# Shaping a minibinder against a helix-turn-helix protein

The binder covers a surface where nonpolar side chains lie between charged ones, built from helices and loops near both ends of the target's chain. The target is a helix-turn-helix domain protein from Chrysiogenaceae, and the binder is a helical chain of 65 residues.

Target: MSSKKSPIHPLYQYRVFRDLTQEHIAKSIGVSRAHISGIERGTHVPSKKLAQAIEQATIGVVKAEDILLFHDHYSEENSKPK

Starting binder: SEEEYRRYARRLAELDEDDEAAQEALVDELAGLPSATFHRLMRTNPRARRLEQRSMSRYFRAQLA

Modelled complex:
Amino acid sequence: MSSKKSPIHPLYQYRVFRDLTQEHIAKSIGVSRAHISGIERGTHVPSKKLAQAIEQATIGVVKAEDILLFHDHYSEENSKPK
Amino acid sequence: SEEEYRRYARRLAELDEDDEAAQEALVDELAGLPSATFHRLMRTNPRARRLEQRSMSRYFRAQLA
Repeated sequence: MSSKKSPIHPLYQYRVFRDLTQEHIAKSIGVSRAHISGIERGTHVPSKKLAQAIEQATIGVVKAEDILLFHDHYSEENSKPK
Repeated sequence: SEEEYRRYARRLAELDEDDEAAQEALVDELAGLPSATFHRLMRTNPRARRLEQRSMSRYFRAQLA
């Protein structure tokens, strides 16, 4: 069993901490719940504008910069030849 | 509650910006508040927002190391 752990998306971290659903966030910014799910899993890279909308929906607690950093990190880990 | 909100608003106003341990302890206490009280502090207190954002960001970035 692997002991390697992938980082947790900062929006997921915030939502679980505040007991909020993906649907709550999705409605707040005008996207589908599936869209939020893909973002949190790292399979859907949000635009800079969307990352900023997420920051606003979290009352500034989740930084757009950290969202983008997560996806840059995810992309690098999944583009490496292993 | 109103008393709980006022207590933390006062502590935030009195917080020493150079005391990182006190800042971290306060952030940890804010994290344990009922959602309504927490959101009220975030809406009304720019210092509370900055501390929470900084703490969340540090926690996330530690996972990348």

At the outset, the binder's fourth helix lies along target Pro10, Gln13, Tyr14, Val61, Leu69 and Phe70, passing the acidic Glu65 and Asp66. Its second and third helices reach target Phe17, Arg18 and Ile59. Every structure and outcome here is computed, with each mutant judged from a predicted complex rather than a laboratory assay.

## The fourth helix and the rim near Arg18

The first mutant carries Gln53Ala, and predicted affinity rises. Binder Gln53 hydrogen-bonds to the backbone of target Gly60 and rests against Val61 and Lys63. Alanine keeps the packing but gives up the bond, and binder Gln63 also loses its hydrogen bond to target Gln13. A small, helix-favoring residue may simply fit here at less cost than a flexible polar one. Ala53 is carried forward.

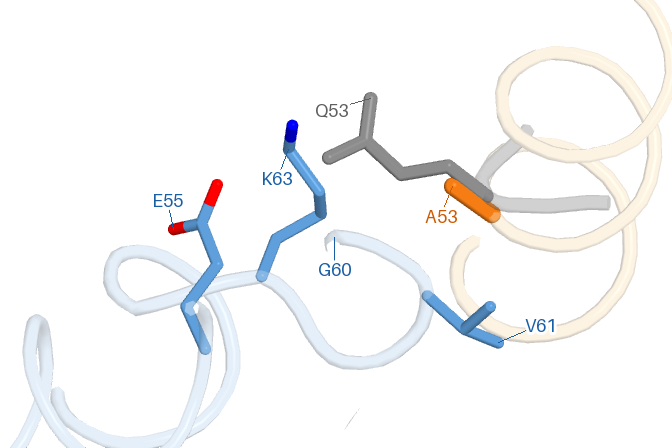
Gln53Ala near target Glu55, Gly60, Val61 and Lys63, with the old side chain gray, the new one orange and target residues blue. In every panel, a dashed line is a polar contact in that particular model; some don't hold up in repeat predictions, and the text doesn't count them.

Ser35Lys, in the third helix, leaves predicted affinity about where it is. The serine's hydrogen bond to the backbone of target Arg18 gives way to a salt bridge with Asp19, while nearby contacts reshuffle. One polar interaction seems to pay for another, and Ser35 stays.

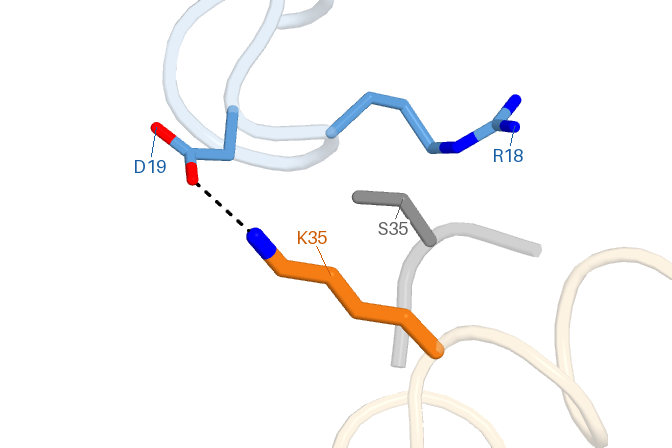
Ser35Lys beside target Arg18 and Asp19.

With Met56Asp, predicted affinity falls sharply. Binder Met56 lies against target Gln13, Tyr14 and Val61 in the middle of the interface, and the mutant cannot be placed reliably on the target. Aspartate is short and charged, so it probably both leaves a gap and resists being buried.

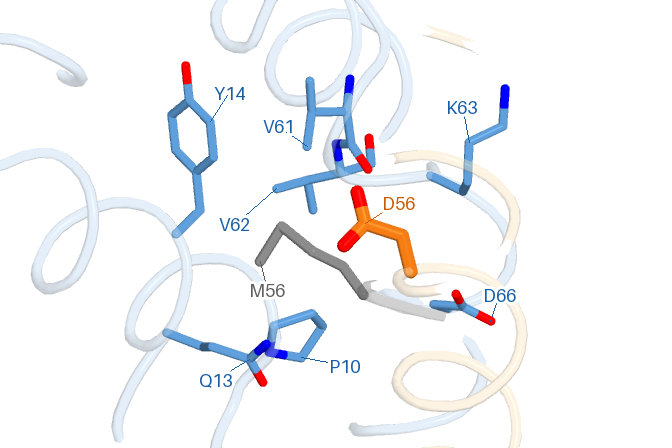
Met56Asp, laid onto the earlier design's pose, near target Gln13, Tyr14 and Val61.

His39Arg and Phe60Asp together are predicted to be very harmful. In the best design so far, binder His39 hydrogen-bonds to target Tyr14 and touches Leu20, while Phe60 sits among target Pro10, Asp66, Leu69 and Phe70. The mutant has no dependable binding pose. Swapping a well-packed ring for a negative charge beside Asp66 is a plausible cause, but the two replacements cannot be separated.

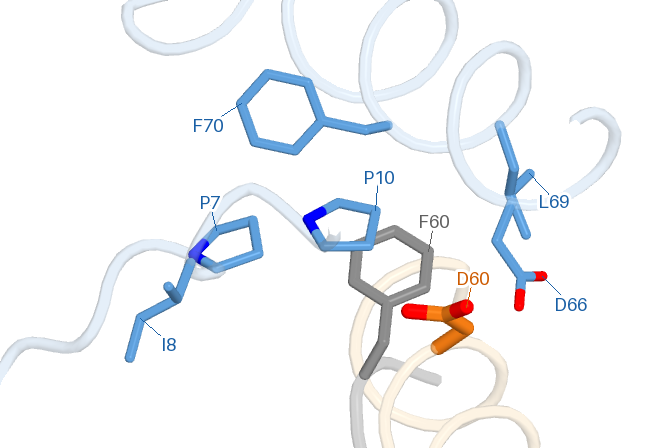
Phe60Asp, laid onto the earlier design's pose, near target Pro10, Asp66, Leu69 and Phe70.

The pair Leu33Asp and Met56Leu brings a large decrease in predicted affinity. Binder Leu33, in a loop, only grazes target Arg18, whereas Met56 is central, and again no trustworthy complex emerges. Branched leucine may fit poorly where flexible methionine fits well, or aspartate may disturb the loop. Either or both could be responsible.

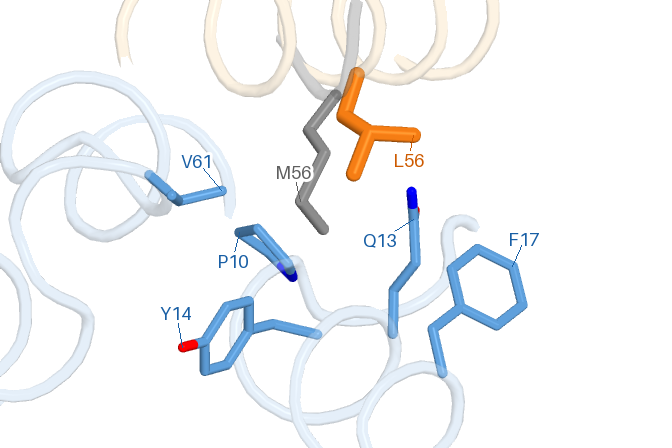
Met56Leu, laid onto the earlier design's pose, near target Gln13, Tyr14, Phe17 and Val61.

## Around Phe17 and Gln13

Glu52Met is predicted to be helpful. In the fourth helix, binder Glu52 packs against target Val61, and methionine keeps that contact while also reaching Phe17. A long nonpolar chain presumably suits these two hydrophobic neighbors better than a carboxylate does. Met52 joins the best design so far.

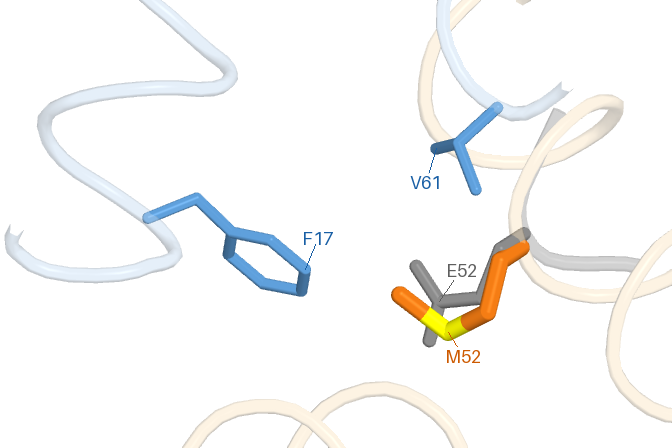
Glu52Met next to target Phe17 and Val61.

Predicted affinity hardly moves with Tyr59Phe. Either ring on the binder leans on target Gln13, which suggests that the tyrosine hydroxyl contributes little. Tyr59 is left in place.

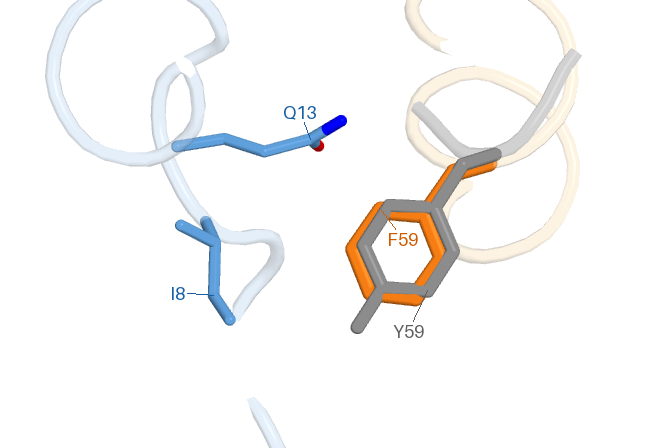
Tyr59Phe near target Ile8 and Gln13.

Ala31Gly, in the second helix, increases predicted affinity. The alanine's contact with target Phe17 is gone, but the backbones of binder Gly31 and Leu33 now hydrogen-bond to target Arg18. Glycine's flexibility may let this stretch present its carbonyl oxygens to the arginine. The replacement is kept.

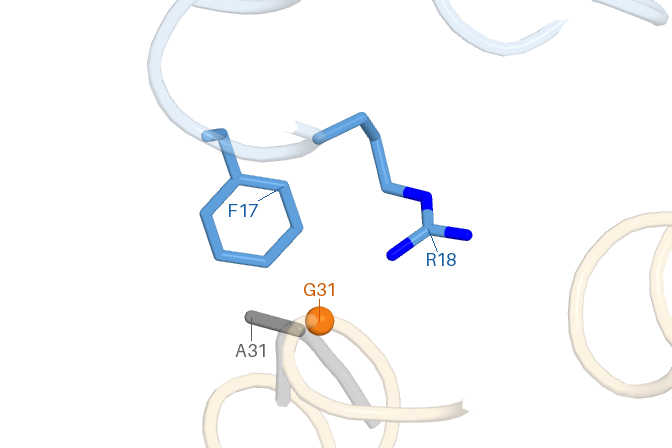
Ala31Gly beside target Phe17 and Arg18.

Predicted affinity falls with Leu33Glu. Old and new residues make the same backbone hydrogen bond to target Arg18, so the contacts do not explain the loss. Leucine may help hold the binder's loop in shape. The result also cautions against blaming Met56Leu alone for the earlier pair, which likewise put an acid here.

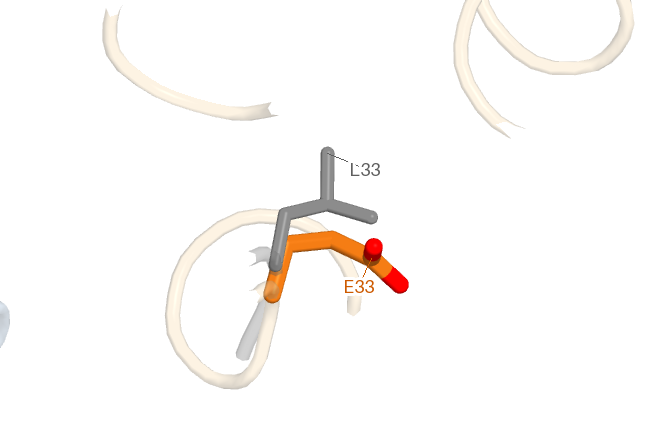
Leu33Glu, with no target residue close enough to be drawn.

## The Phe70 patch and positions away from the target

Phe60Tyr is predicted to be harmful. The tyrosine keeps contact with target Pro10, Asp66 and Phe70, reaches Pro7 and hydrogen-bonds to the Phe70 backbone. However, both it and binder Arg61 lose touch with target Leu69. Making room for the hydroxyl seems to cost more in packing than the new bond returns, so Phe60 stays.

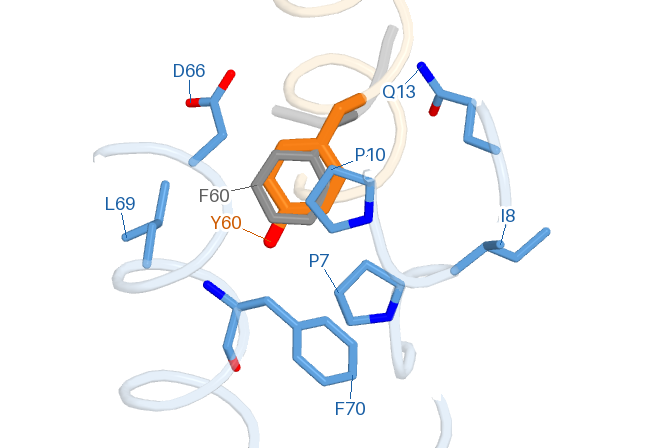
Phe60Tyr among target Pro7, Pro10, Asp66, Leu69 and Phe70.

Arg54Glu makes no real difference to predicted affinity. Although binder position 54 belongs to the fourth helix, neither residue holds a steady contact with the target, which probably explains why even a charge reversal is tolerated. It is not adopted.

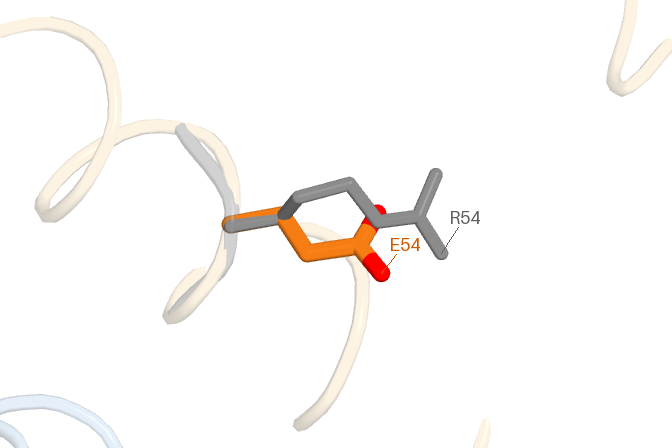
Arg54Glu, with no target residue near enough to show.

Thr37Val is predicted to be harmless, though no improvement. This third-helix position has no lasting contact with the target before or after, and the two side chains are similar in shape. Thr37 remains.

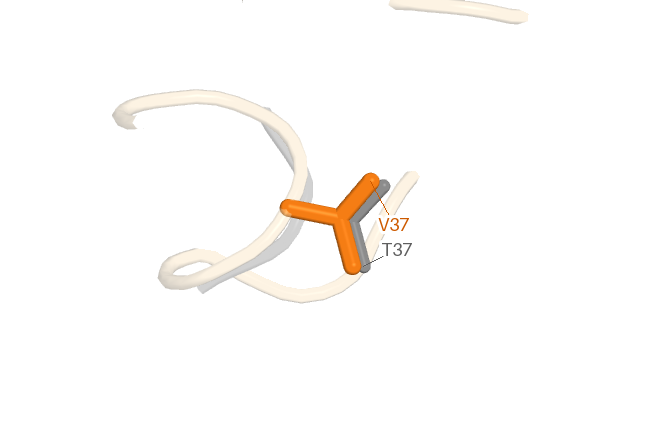
Thr37Val, with no target residue within drawing range.

## The third helix across Arg18 and Ile59

When His39Asp is combined with Tyr59Arg, predicted affinity increases. Binder His39, which by now packs against target Ile59, becomes an aspartate that keeps this contact and forms a salt bridge with Arg18. Binder Arg59 only brushes target Gln13 and Phe17, where the tyrosine rested on Gln13.

The surroundings shift too. Target Arg18 trades its bonds to the backbones of binder Gly31 and Leu33 for one to Ser35. Binder Val27 meets target Phe17, and Met56 exchanges packing on Gln13 for packing on Val61. The salt bridge is an attractive explanation, but neither replacement is tested alone. Both are carried forward.

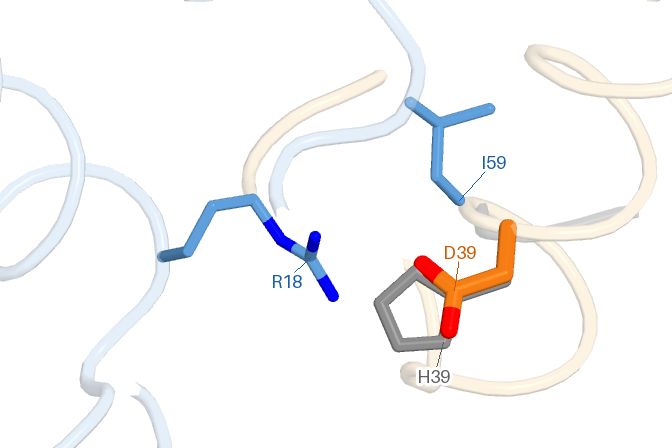
His39Asp beside target Arg18 and Ile59.

Phe38Met has little effect on predicted affinity. Methionine lies against target Arg18 just as the binder's phenylalanine does, while small gains and losses elsewhere appear to balance. An aromatic ring is evidently not required, but Phe38 is retained.

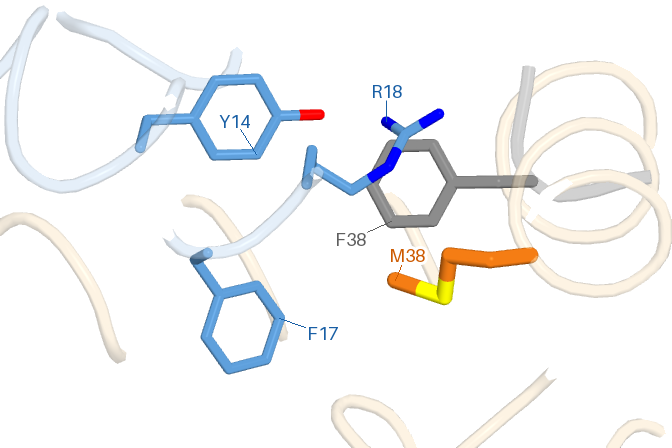
Phe38Met near target Tyr14, Phe17 and Arg18.

With Phe38Tyr, predicted affinity again holds level. The ring still covers target Arg18 and adds a hydrogen bond to Tyr14. Arg18 returns to the backbones of binder Gly31 and Leu33, leaving Ser35 and its salt bridge with Asp39. The arginine seems to have alternative partners of similar worth, and the best design so far is unchanged.

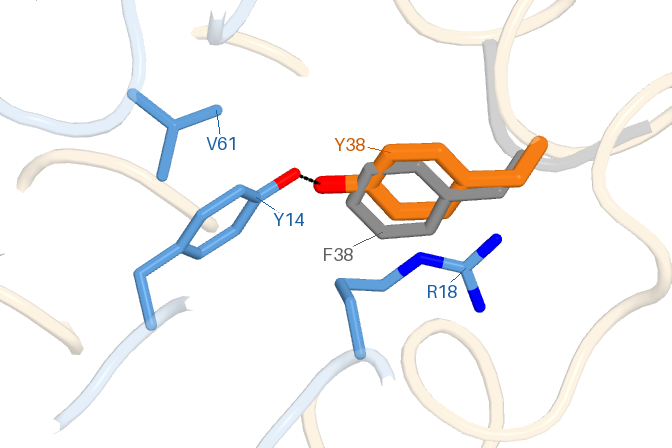
Phe38Tyr near target Tyr14, Arg18 and Val61.

Phe38Glu lowers predicted affinity. An acid might be expected to pair with target Arg18, yet the glutamate makes only glancing contact with it and with Phe17. The changes elsewhere largely resemble those of the tolerated methionine, so the likelier cause is the lost packing. Position 38 appears to need nonpolar bulk against the arginine.

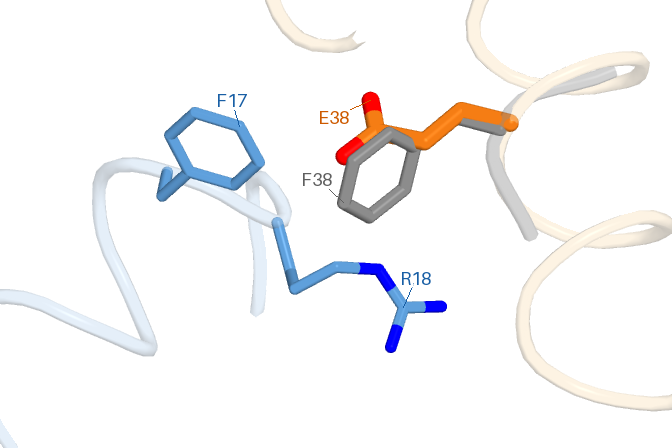
Phe38Glu near target Phe17 and Arg18, with the old binder laid onto the new pose.

## The binder's C-terminus

Ala65Asn is predicted to be neutral. The binder's terminal alanine scarcely reaches target Lys4, and asparagine makes no steady contact, so little is at stake. Ala65 stays.

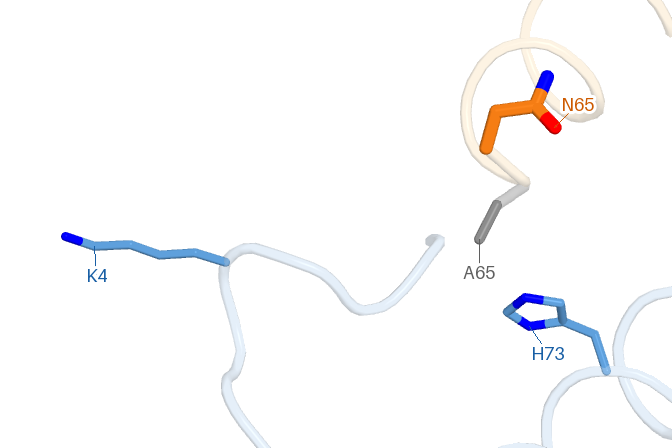
Ala65Asn near target Lys4 and His73.

## What the target asks of a binder

The best design overall carries Ala31Gly, His39Asp, Glu52Met, Gln53Ala and Tyr59Arg. Its predicted affinity is far higher than that of the starting binder, and its interface is modelled with confidence.

Final binder: SEEEYRRYARRLAELDEDDEAAQEALVDELGGLPSATFDRLMRTNPRARRLMARSMSRRFRAQLA

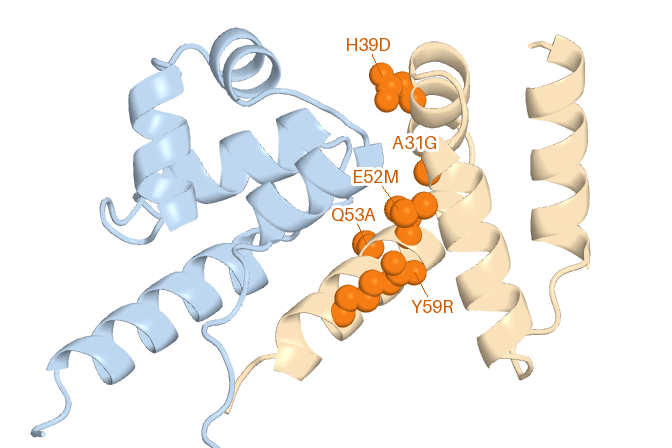
The whole final complex, with the target pale blue, the binder pale orange and side chains that differ from the start as orange spheres.

The predictions favor a largely nonpolar face on the binder's fourth helix: methionines at 52 and 56 over target Phe17 and Val61, a small alanine at 53, and phenylalanine at 60 against target Pro10, Leu69 and Phe70. Other contacts persist from the start but are never tested by replacement. Binder Ser57 and Arg61 engage target Asp66, Arg61 also pairs with Glu65, and Gln63 and Leu64 lie against Pro7.

Around target Arg18, the predictions favor a bulky, uncharged side chain at binder position 38, glycine at 31 and leucine at 33. Aspartate at 39 complements the arginine's charge, though its benefit is seen only together with Arg59. Positions 37, 54 and 65 tolerate the replacements tried.

The predictions argue against acids at binder positions 33, 38 and 56, and probably at 60, where even an added hydroxyl is unfavorable. On this surface, a new hydrogen bond or salt bridge does not by itself raise predicted affinity, so the models favor preserving the nonpolar packing first and fitting polar partners around it.